# Mutating a minibinder against a Magnetococcales Hpt domain-containing protein

Target, an Hpt domain-containing protein from Magnetococcales: MTEEADTLQVHIDQELAEIIPSYLENRHKDILRLTDLLAKRDFETMRVLGHRMKGSGAGYGLEEVSHIGAAMEQAARNQQPEILSTLIQDLVRYLERLEIVYT

Starting binder: MAAEFSRETFAEILRLAGELYERVFGKADPDSEEGRRAEELFESIYRIVDSFLEDFGADPEDRKEASAQANILIRILKKLLRRA

Here is the predicted structure of the unmutated complex.
């Protein structure tokens, strides 16, 4: 039995429903970009993407995107590839566990 | 003609959001369920708009994302104003 499995419900006003799928699709694209950038050691571009996730997530009700973005910006600034790899995986797992409930 | 990501786009969003705010809060009891829901909706809208400002000086591809999101938000605000 997997009682420790987490689902991450986020409640979003139904009137905003149209904008959320596009925002999430762009975060999935960011995962692909970040993976490629890490392989190339392009930390400055990773820092910029992290900064943008930090600034946007909370507005959509996705606080964890902002937290991962802030951590990613810091790790990229410090050129920490192992931490960056972990943060990319954190973002993947967050998006996989995410359940949006429109209310 | 609709502009891409620009200061005029931000001004249009802020104008629409402000007009919607006036109509909704002018009609709803702020202590009601409707009033609380409206406050939460506007907080989300303003936070989304604030995130677009961080992209203003970004490279063209990221401004393109912000512009697409901004256009969707303008459409949402216009629909809400028609119903308010």
């Amino acid at each position: 039995m997997t009682e420790e499995a987490d689902t991450l419900q986020v409640h979003i006003d139904q009137e905003l429903a149209e904008i959320i799928p596009s925002y999430l699709e762009n975060r999935h694209k960011d995962i692909l970009r970040l993976t490629d950038l890490l392989a190339k050691r392009d930390f400055e571009t990773m820092r910029v993407l992290g900064h943008r996730m930090k600034g946007s997530g909370a507005g959509y009700g996705l606080e964890e995107v902002s937290h991962i973005g802030a951590a990613m910006e810091q790790a990229a600034r410090n050129q920490q590839p192992e931490i960056l790899s972990t943060l990319i995986q954190d973002l993947v797992r967050y998006l996989e566990r995410l359940e949006i409930v429109y209310t | 003609m609709a502009a891409e990501f620009s200061r005029e786009t931000f001004a249009e969003i802020l104008r629409l959001a402000g007009e919607l705010y006036e109509r909704v809060f002018g009609k709803a009891d702020p202590d009601s369920e409707e009033g609380r829901r409206a406050e939460e909706l506007f907080e989300s809208i303003y936070r989304i708009v604030d995130s677009f400002l961080e992209d203003f000086g970004a490279d063209p591809e990221d401004r393109k994302e912000a512009s697409a999101q901004a256009n969707i938000l303008i459409r949402i605000l216009k629909k809400l104003l028609r119903r308010a």

All structures and binding outcomes here are computed predictions, not assay measurements.

## Glutamate 54 to arginine, isoleucine 72 to valine

With these two mutations, predicted binding worsens sharply against the parent (the best design so far, here the starting binder). The binder's Glu54 grazes target His51 and Gly55, while its Ile72 rests against target Glu18 and Ile19. The variant has no reliable pose, so contacts cannot show which mutation is responsible.

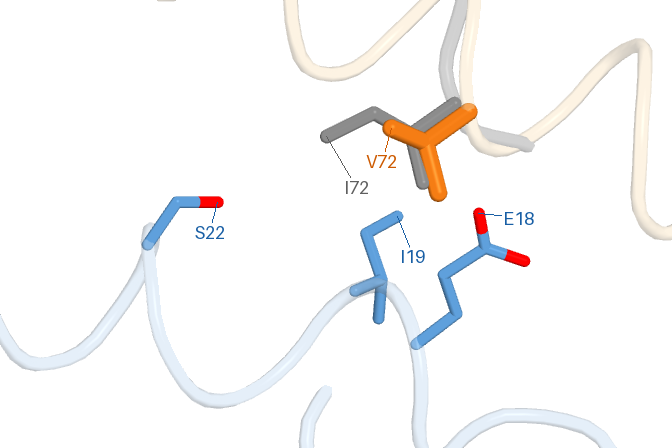
Isoleucine 72 to valine, with the old side chain gray, the new one orange, and target Glu18, Ile19 and Ser22 blue. Only one of the repeated predictions is pictured each time, with dashes for its possible hydrogen bonds; the text follows the consensus of the predictions, so the two can differ.

## Leucine 41 to lysine, aspartate 62 to glutamate

In the presence of this pair, predicted binding appears diminished. Binder Leu41 lies against target Asp13, Glu15 and Leu16. Lysine forms salt bridges with both acids but loses Leu16, and binder Arg37 loses its bridge to Asp13. Binder Glu62 still touches target Arg52, but without the aspartate's bridges to Arg33 and Arg52. Either mutation could be the costly one.

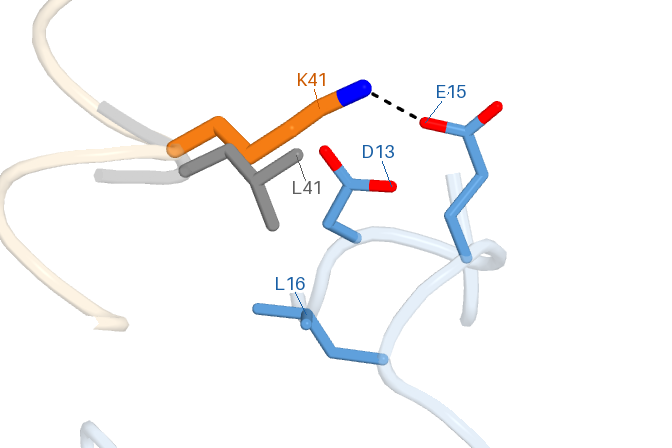
Leucine 41 to lysine beside target Asp13, Glu15 and Leu16.

## Leucine 41 to tyrosine

Swapped into the parent, tyrosine 41 severely impairs predicted binding. Leucine's fit against target Asp13, Glu15 and Leu16 gives way to a complex that cannot be placed with confidence. The ring may be too bulky for this spot.

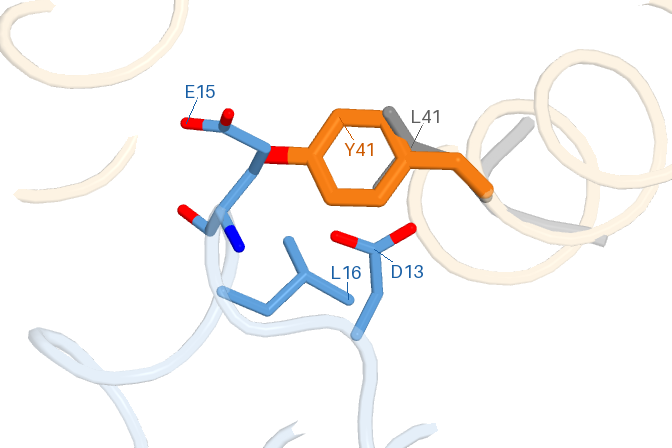
Leucine 41 to tyrosine, laid onto the parent's pose, with target Asp13, Glu15 and Leu16.

## Glutamate 40 to lysine, alanine 58 to glutamate

The predicted consequence of these two mutations is strengthened binding, and this variant becomes the parent. Contacts don't explain it. Binder position 40 has no lasting target contact either way, and loop position 58 loses its faint touch on target Arg52. A better charge distribution is possible, but neither mutation can be credited individually.

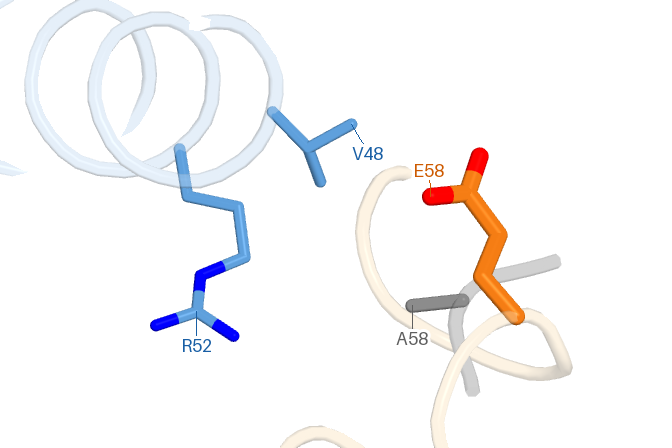
Alanine 58 to glutamate near target Val48 and Arg52.

## Aspartate 62 to alanine

Alanine 62, compared with the parent, produces tighter predicted binding and is carried forward. The binder's aspartate bridges target Arg33 and Arg52, whereas alanine only brushes Arg52. However, Asp59 in the binder's loop gains a bridge to Arg52. Removing one acid may let a better-placed neighbor take over.

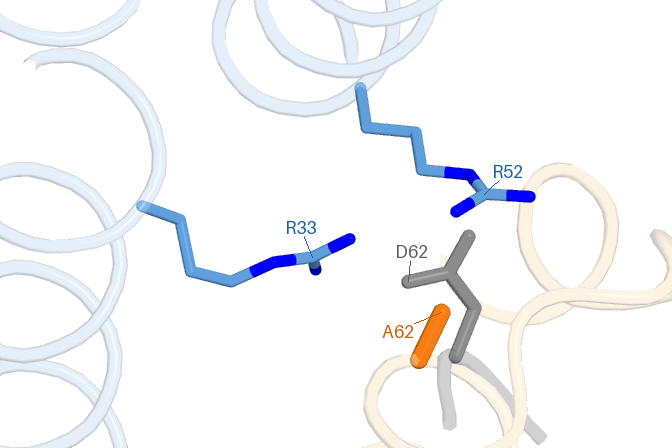
Aspartate 62 to alanine with target Arg33 and Arg52.

## Glycine 57 to glutamate, isoleucine 76 to leucine

With both mutations, predicted binding worsens. Binder Ile76 contacts target Glu18 and Ile19, but leucine, which branches farther from the backbone, keeps only Glu18. Binder position 57 stays clear of the target, though replacing a flexible glycine could strain the loop. The trial cannot separate these effects.

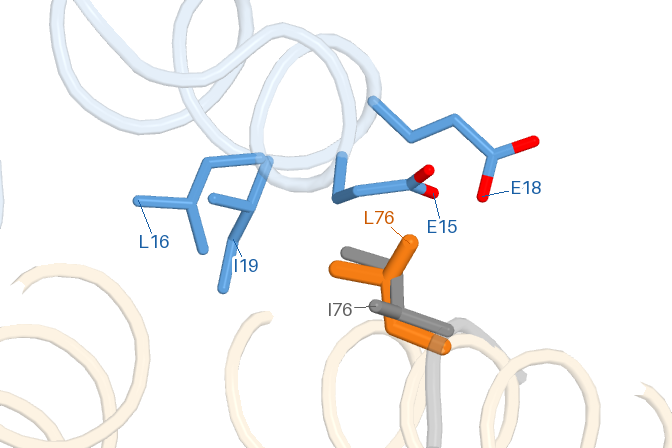
Isoleucine 76 to leucine with target Glu15, Leu16, Glu18 and Ile19.

## Serine 44 to tyrosine, isoleucine 72 to valine

In the presence of these mutations, modelled binding appears diminished. Binder Ser44 skims target Leu16 and Gly59, while tyrosine settles against Leu16. Binder Val72 keeps isoleucine's partners, target Glu18 and Ile19.

Elsewhere, binder Arg47, Ile48 and Glu54 gain contacts with target Glu63, Ile19 and Gly55 respectively, while binder Asp59 loses its bridge to target Arg33. The binder may be shifting into a less favorable seat.

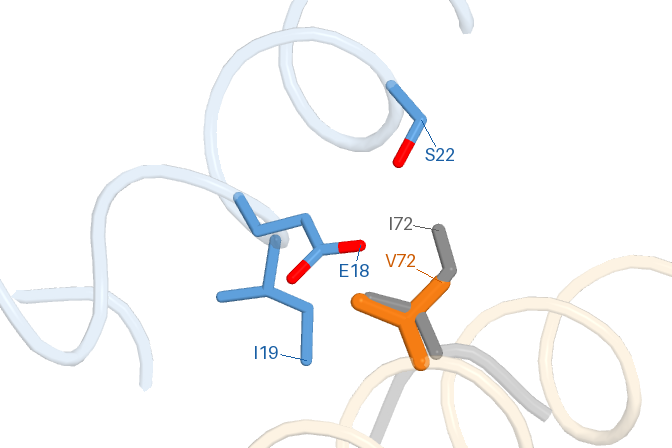
Isoleucine 72 to valine against target Glu18, Ile19 and Ser22.

## Serine 51 to proline, glutamate 58 to alanine

Swapped into the parent, this pair impairs predicted binding. Binder Ser51 sits against target Ser56, while proline meets Gly55 instead. Neither residue at binder position 58 holds a target contact. Binder Arg47 picks up target Ala58 and Glu63, but binder Asp55 loses its bridge to target Arg52. Proline may distort the binder's second helix, though undoing the earlier mutation at 58 could also matter.

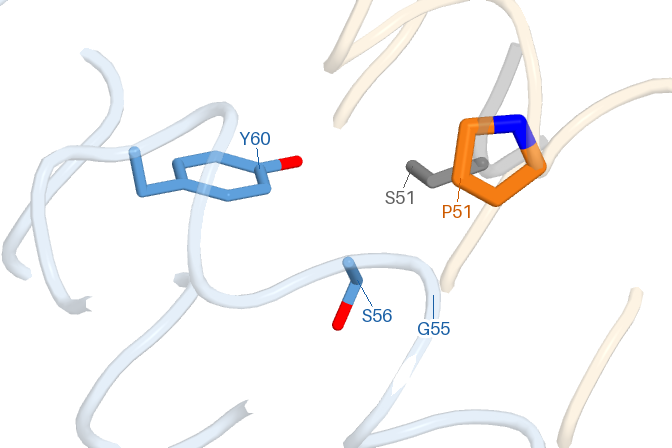
Serine 51 to proline with target Gly55, Ser56 and Tyr60.

## Leucine 41 to tyrosine, leucine 53 to valine

The predicted consequence of this combination is greatly weakened binding. Binder Tyr41 touches the same target residues as leucine (Asp13, Glu15 and Leu16), and binder position 53 stays off the interface, so the contacts offer no explanation. Tyrosine is the likelier cause, given its result alone in an earlier parent.

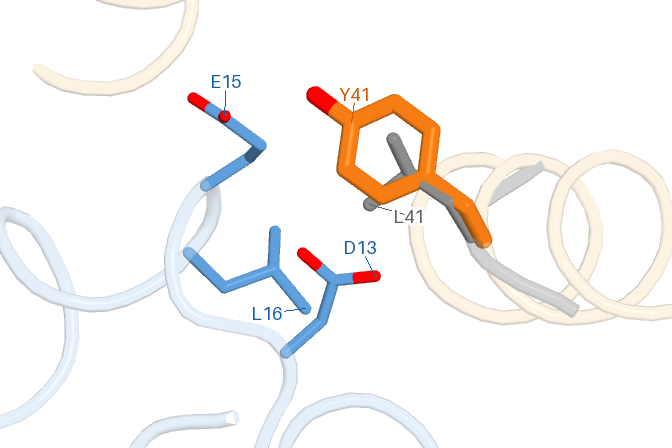
Leucine 41 to tyrosine against target Asp13, Glu15 and Leu16.

## Glutamine 69 to tyrosine, arginine 75 to aspartate

These two mutations, compared with the parent, produce much looser predicted binding. Binder Gln69 nestles against target Ile19 and hydrogen-bonds to its backbone, as well as to Ser22 and Tyr60. Tyrosine touches Ile19, Ser22 and Tyr23 but trades those hydrogen bonds for one to Asn26. Binder Glu65 loses its own bond to Asn26 and replaces binder Asp59 as a partner of target Arg52.

Meanwhile, binder Arg75's salt bridge with target Glu18 becomes a close encounter between two negative charges. Both mutations plausibly contribute.

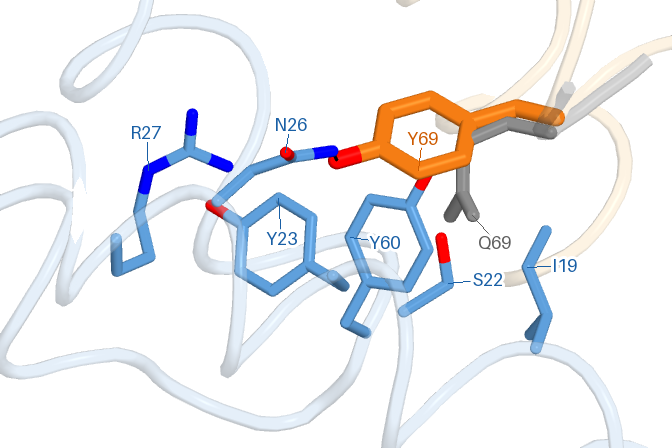
Glutamine 69 to tyrosine among target Ile19, Ser22, Tyr23, Asn26 and Tyr60.

## Glycine 57 to glutamate, glutamine 69 to asparagine

With this pair, predicted binding worsens greatly. Asparagine is one methylene shorter than glutamine. At binder position 69 it still touches target Ile19 and bonds to Ser22, but misses the hydrogen bonds to Tyr60 and the Ile19 backbone. Binder Glu57 again makes no stable target contact, so any effect from it is probably indirect.

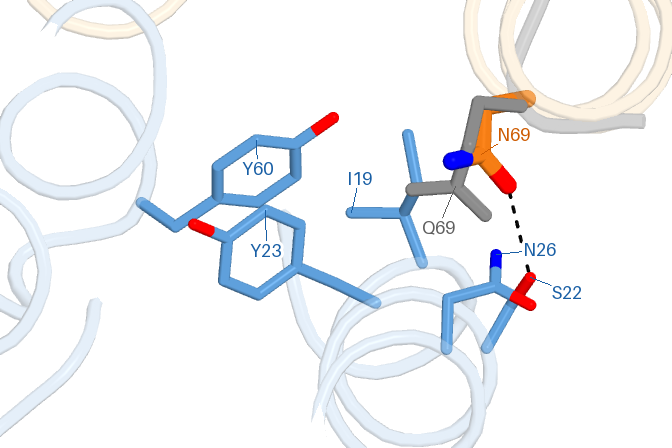
Glutamine 69 to asparagine with target Ile19, Ser22 and Tyr60.

## Serine 51 to proline

In the presence of proline 51 alone, predicted binding appears diminished. This time it keeps serine's contact with target Ser56, so the cost probably lies in the binder's backbone. Proline lacks the amide hydrogen that a helix needs for its hydrogen bonding, which could also account for the earlier proline result.

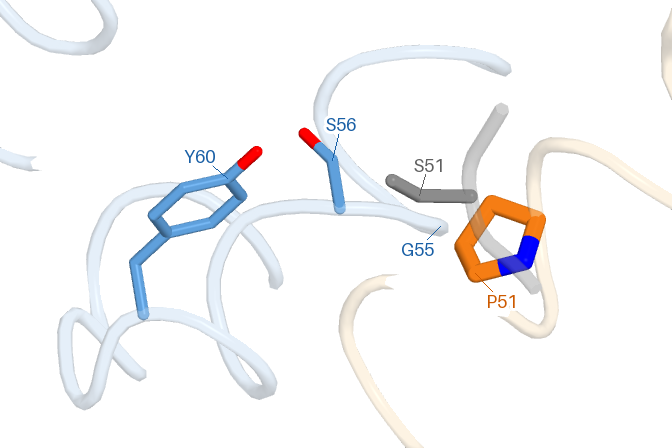
Serine 51 to proline beside target Gly55, Ser56 and Tyr60.

## Glutamine 69 to asparagine

Swapped into the parent by itself, asparagine 69 impairs predicted binding. It again keeps target Ile19 and Ser22 while losing the bonds to Tyr60 and the Ile19 backbone, suggesting that glutamine's reach matters. Binder Glu65 also loses its bond to target Asn26, while binder Asp59 gains packing against target Arg52. The drop is smaller than when glycine 57 is mutated too, implying that Glu57 carries its own cost.

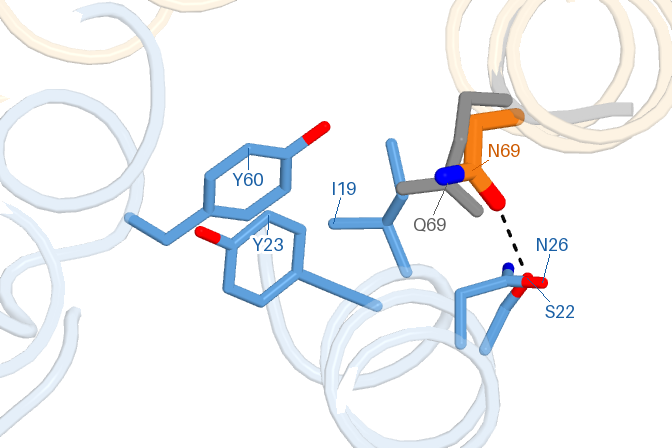
Glutamine 69 to asparagine near target Ile19, Ser22, Asn26 and Tyr60.

## Serine 44 to tyrosine

The predicted consequence of tyrosine 44 alone is weakened binding. Where serine lightly touches target Leu16 and Gly59, the ring presses against Leu16 and Gly61, and binder Arg47 gains a bridge to target Glu63. These additions don't explain the drop, though the ring may crowd a close approach between the chains. Tyrosine could thus account for the earlier loss without any help from Val72.

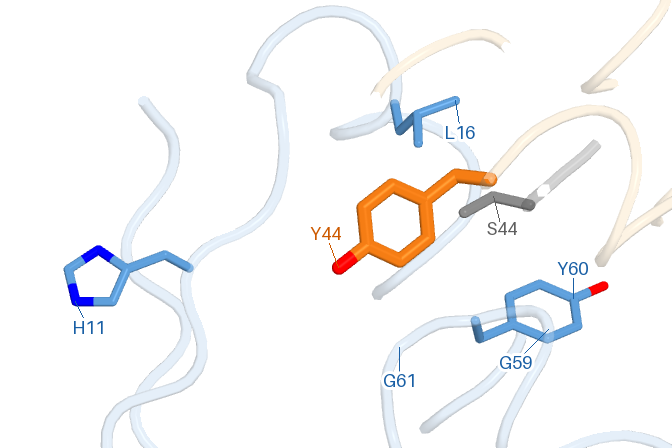
Serine 44 to tyrosine with target Leu16, Gly59, Tyr60 and Gly61.

## Phenylalanine 52 to isoleucine, glutamate 54 to glutamine

This pair, compared with the parent, produces roughly equivalent predicted binding, and the parent stays. Binder Ile52 gives up phenylalanine's marginal contact with target Tyr60. Binder Gln54 preserves glutamate's hydrogen bond to target His51, suggesting that this bond needs no charge. Binder Glu58 also gains a bridge to target Arg52, with no evident net benefit.

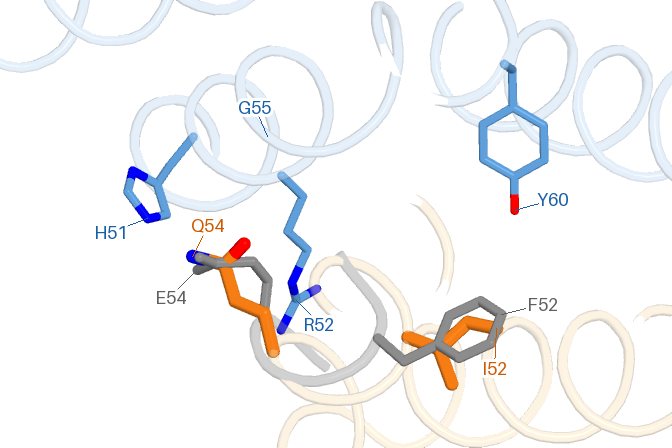
Phenylalanine 52 to isoleucine and glutamate 54 to glutamine, with target His51, Arg52, Gly55 and Tyr60.

## Aspartate 59 to glutamine

With glutamine 59, predicted binding worsens. The binder's aspartate bridges both target Arg33 and Arg52, whereas neutral glutamine holds no lasting contact. Binder Glu65 picks up Arg52 and binder Arg47 meets target Ala58, but these apparently cannot replace an acid that serves both arginines.

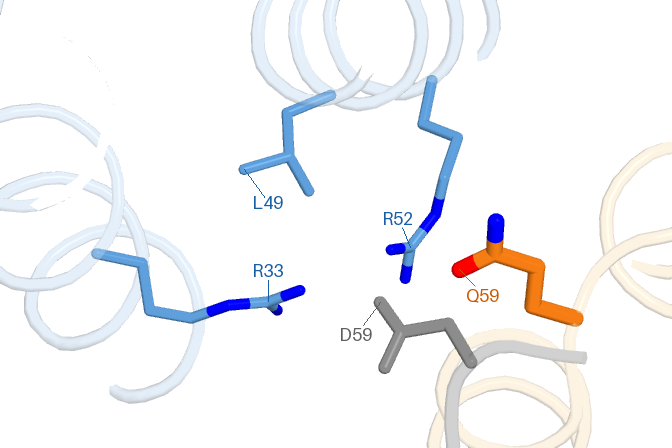
Aspartate 59 to glutamine with target Arg33, Leu49 and Arg52.

## What the target wants from a binder

The best design carries glutamate 40 to lysine, alanine 58 to glutamate and aspartate 62 to alanine. It is predicted to bind far better than the starting binder, with a confidently modelled interface.

Final binder: MAAEFSRETFAEILRLAGELYERVFGKADPDSEEGRRAEKLFESIYRIVDSFLEDFGEDPEARKEASAQANILIRILKKLLRRA

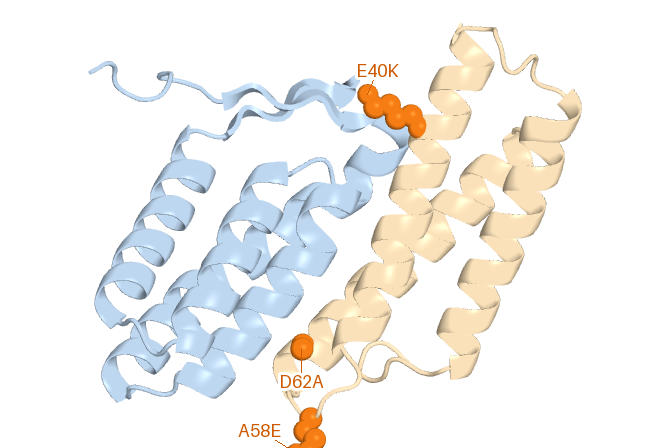
The final complex, with the target pale blue, the binder pale orange, and side chains that differ from the start as orange spheres.

The predictions favor aliphatic side chains over the target's Leu16 and Ile19: binder Leu41 on the first, and Ile72 and Ile76 on the second. Binder Gln69 supplies the length and polarity to bond with target Ser22, Tyr60 and the Ile19 backbone. Binder Ile48 covers target Gly59 and Tyr60, though it is never mutated here.

Around that center, the modelled charges are complementary. Binder Arg37 meets target Asp13, Arg75 and Lys79 meet target Glu18, and Arg83 meets target Glu15. Binder Glu65 pairs with target Arg27, Asp55 with target Arg52, and Asp59 with both target Arg33 and Arg52. Most of these pairs are not probed individually, but placement seems to matter: the predictions favor an acid at binder position 59 and alanine over aspartate at 62.

They also favor keeping serine at binder positions 44 and 51, probably glycine at 57, and a hydrogen-bonding partner for target His51 at 54. They argue against tyrosine at 41 or 44, proline at 51, a shorter amide at 69 and, less certainly, an acid facing target Glu18.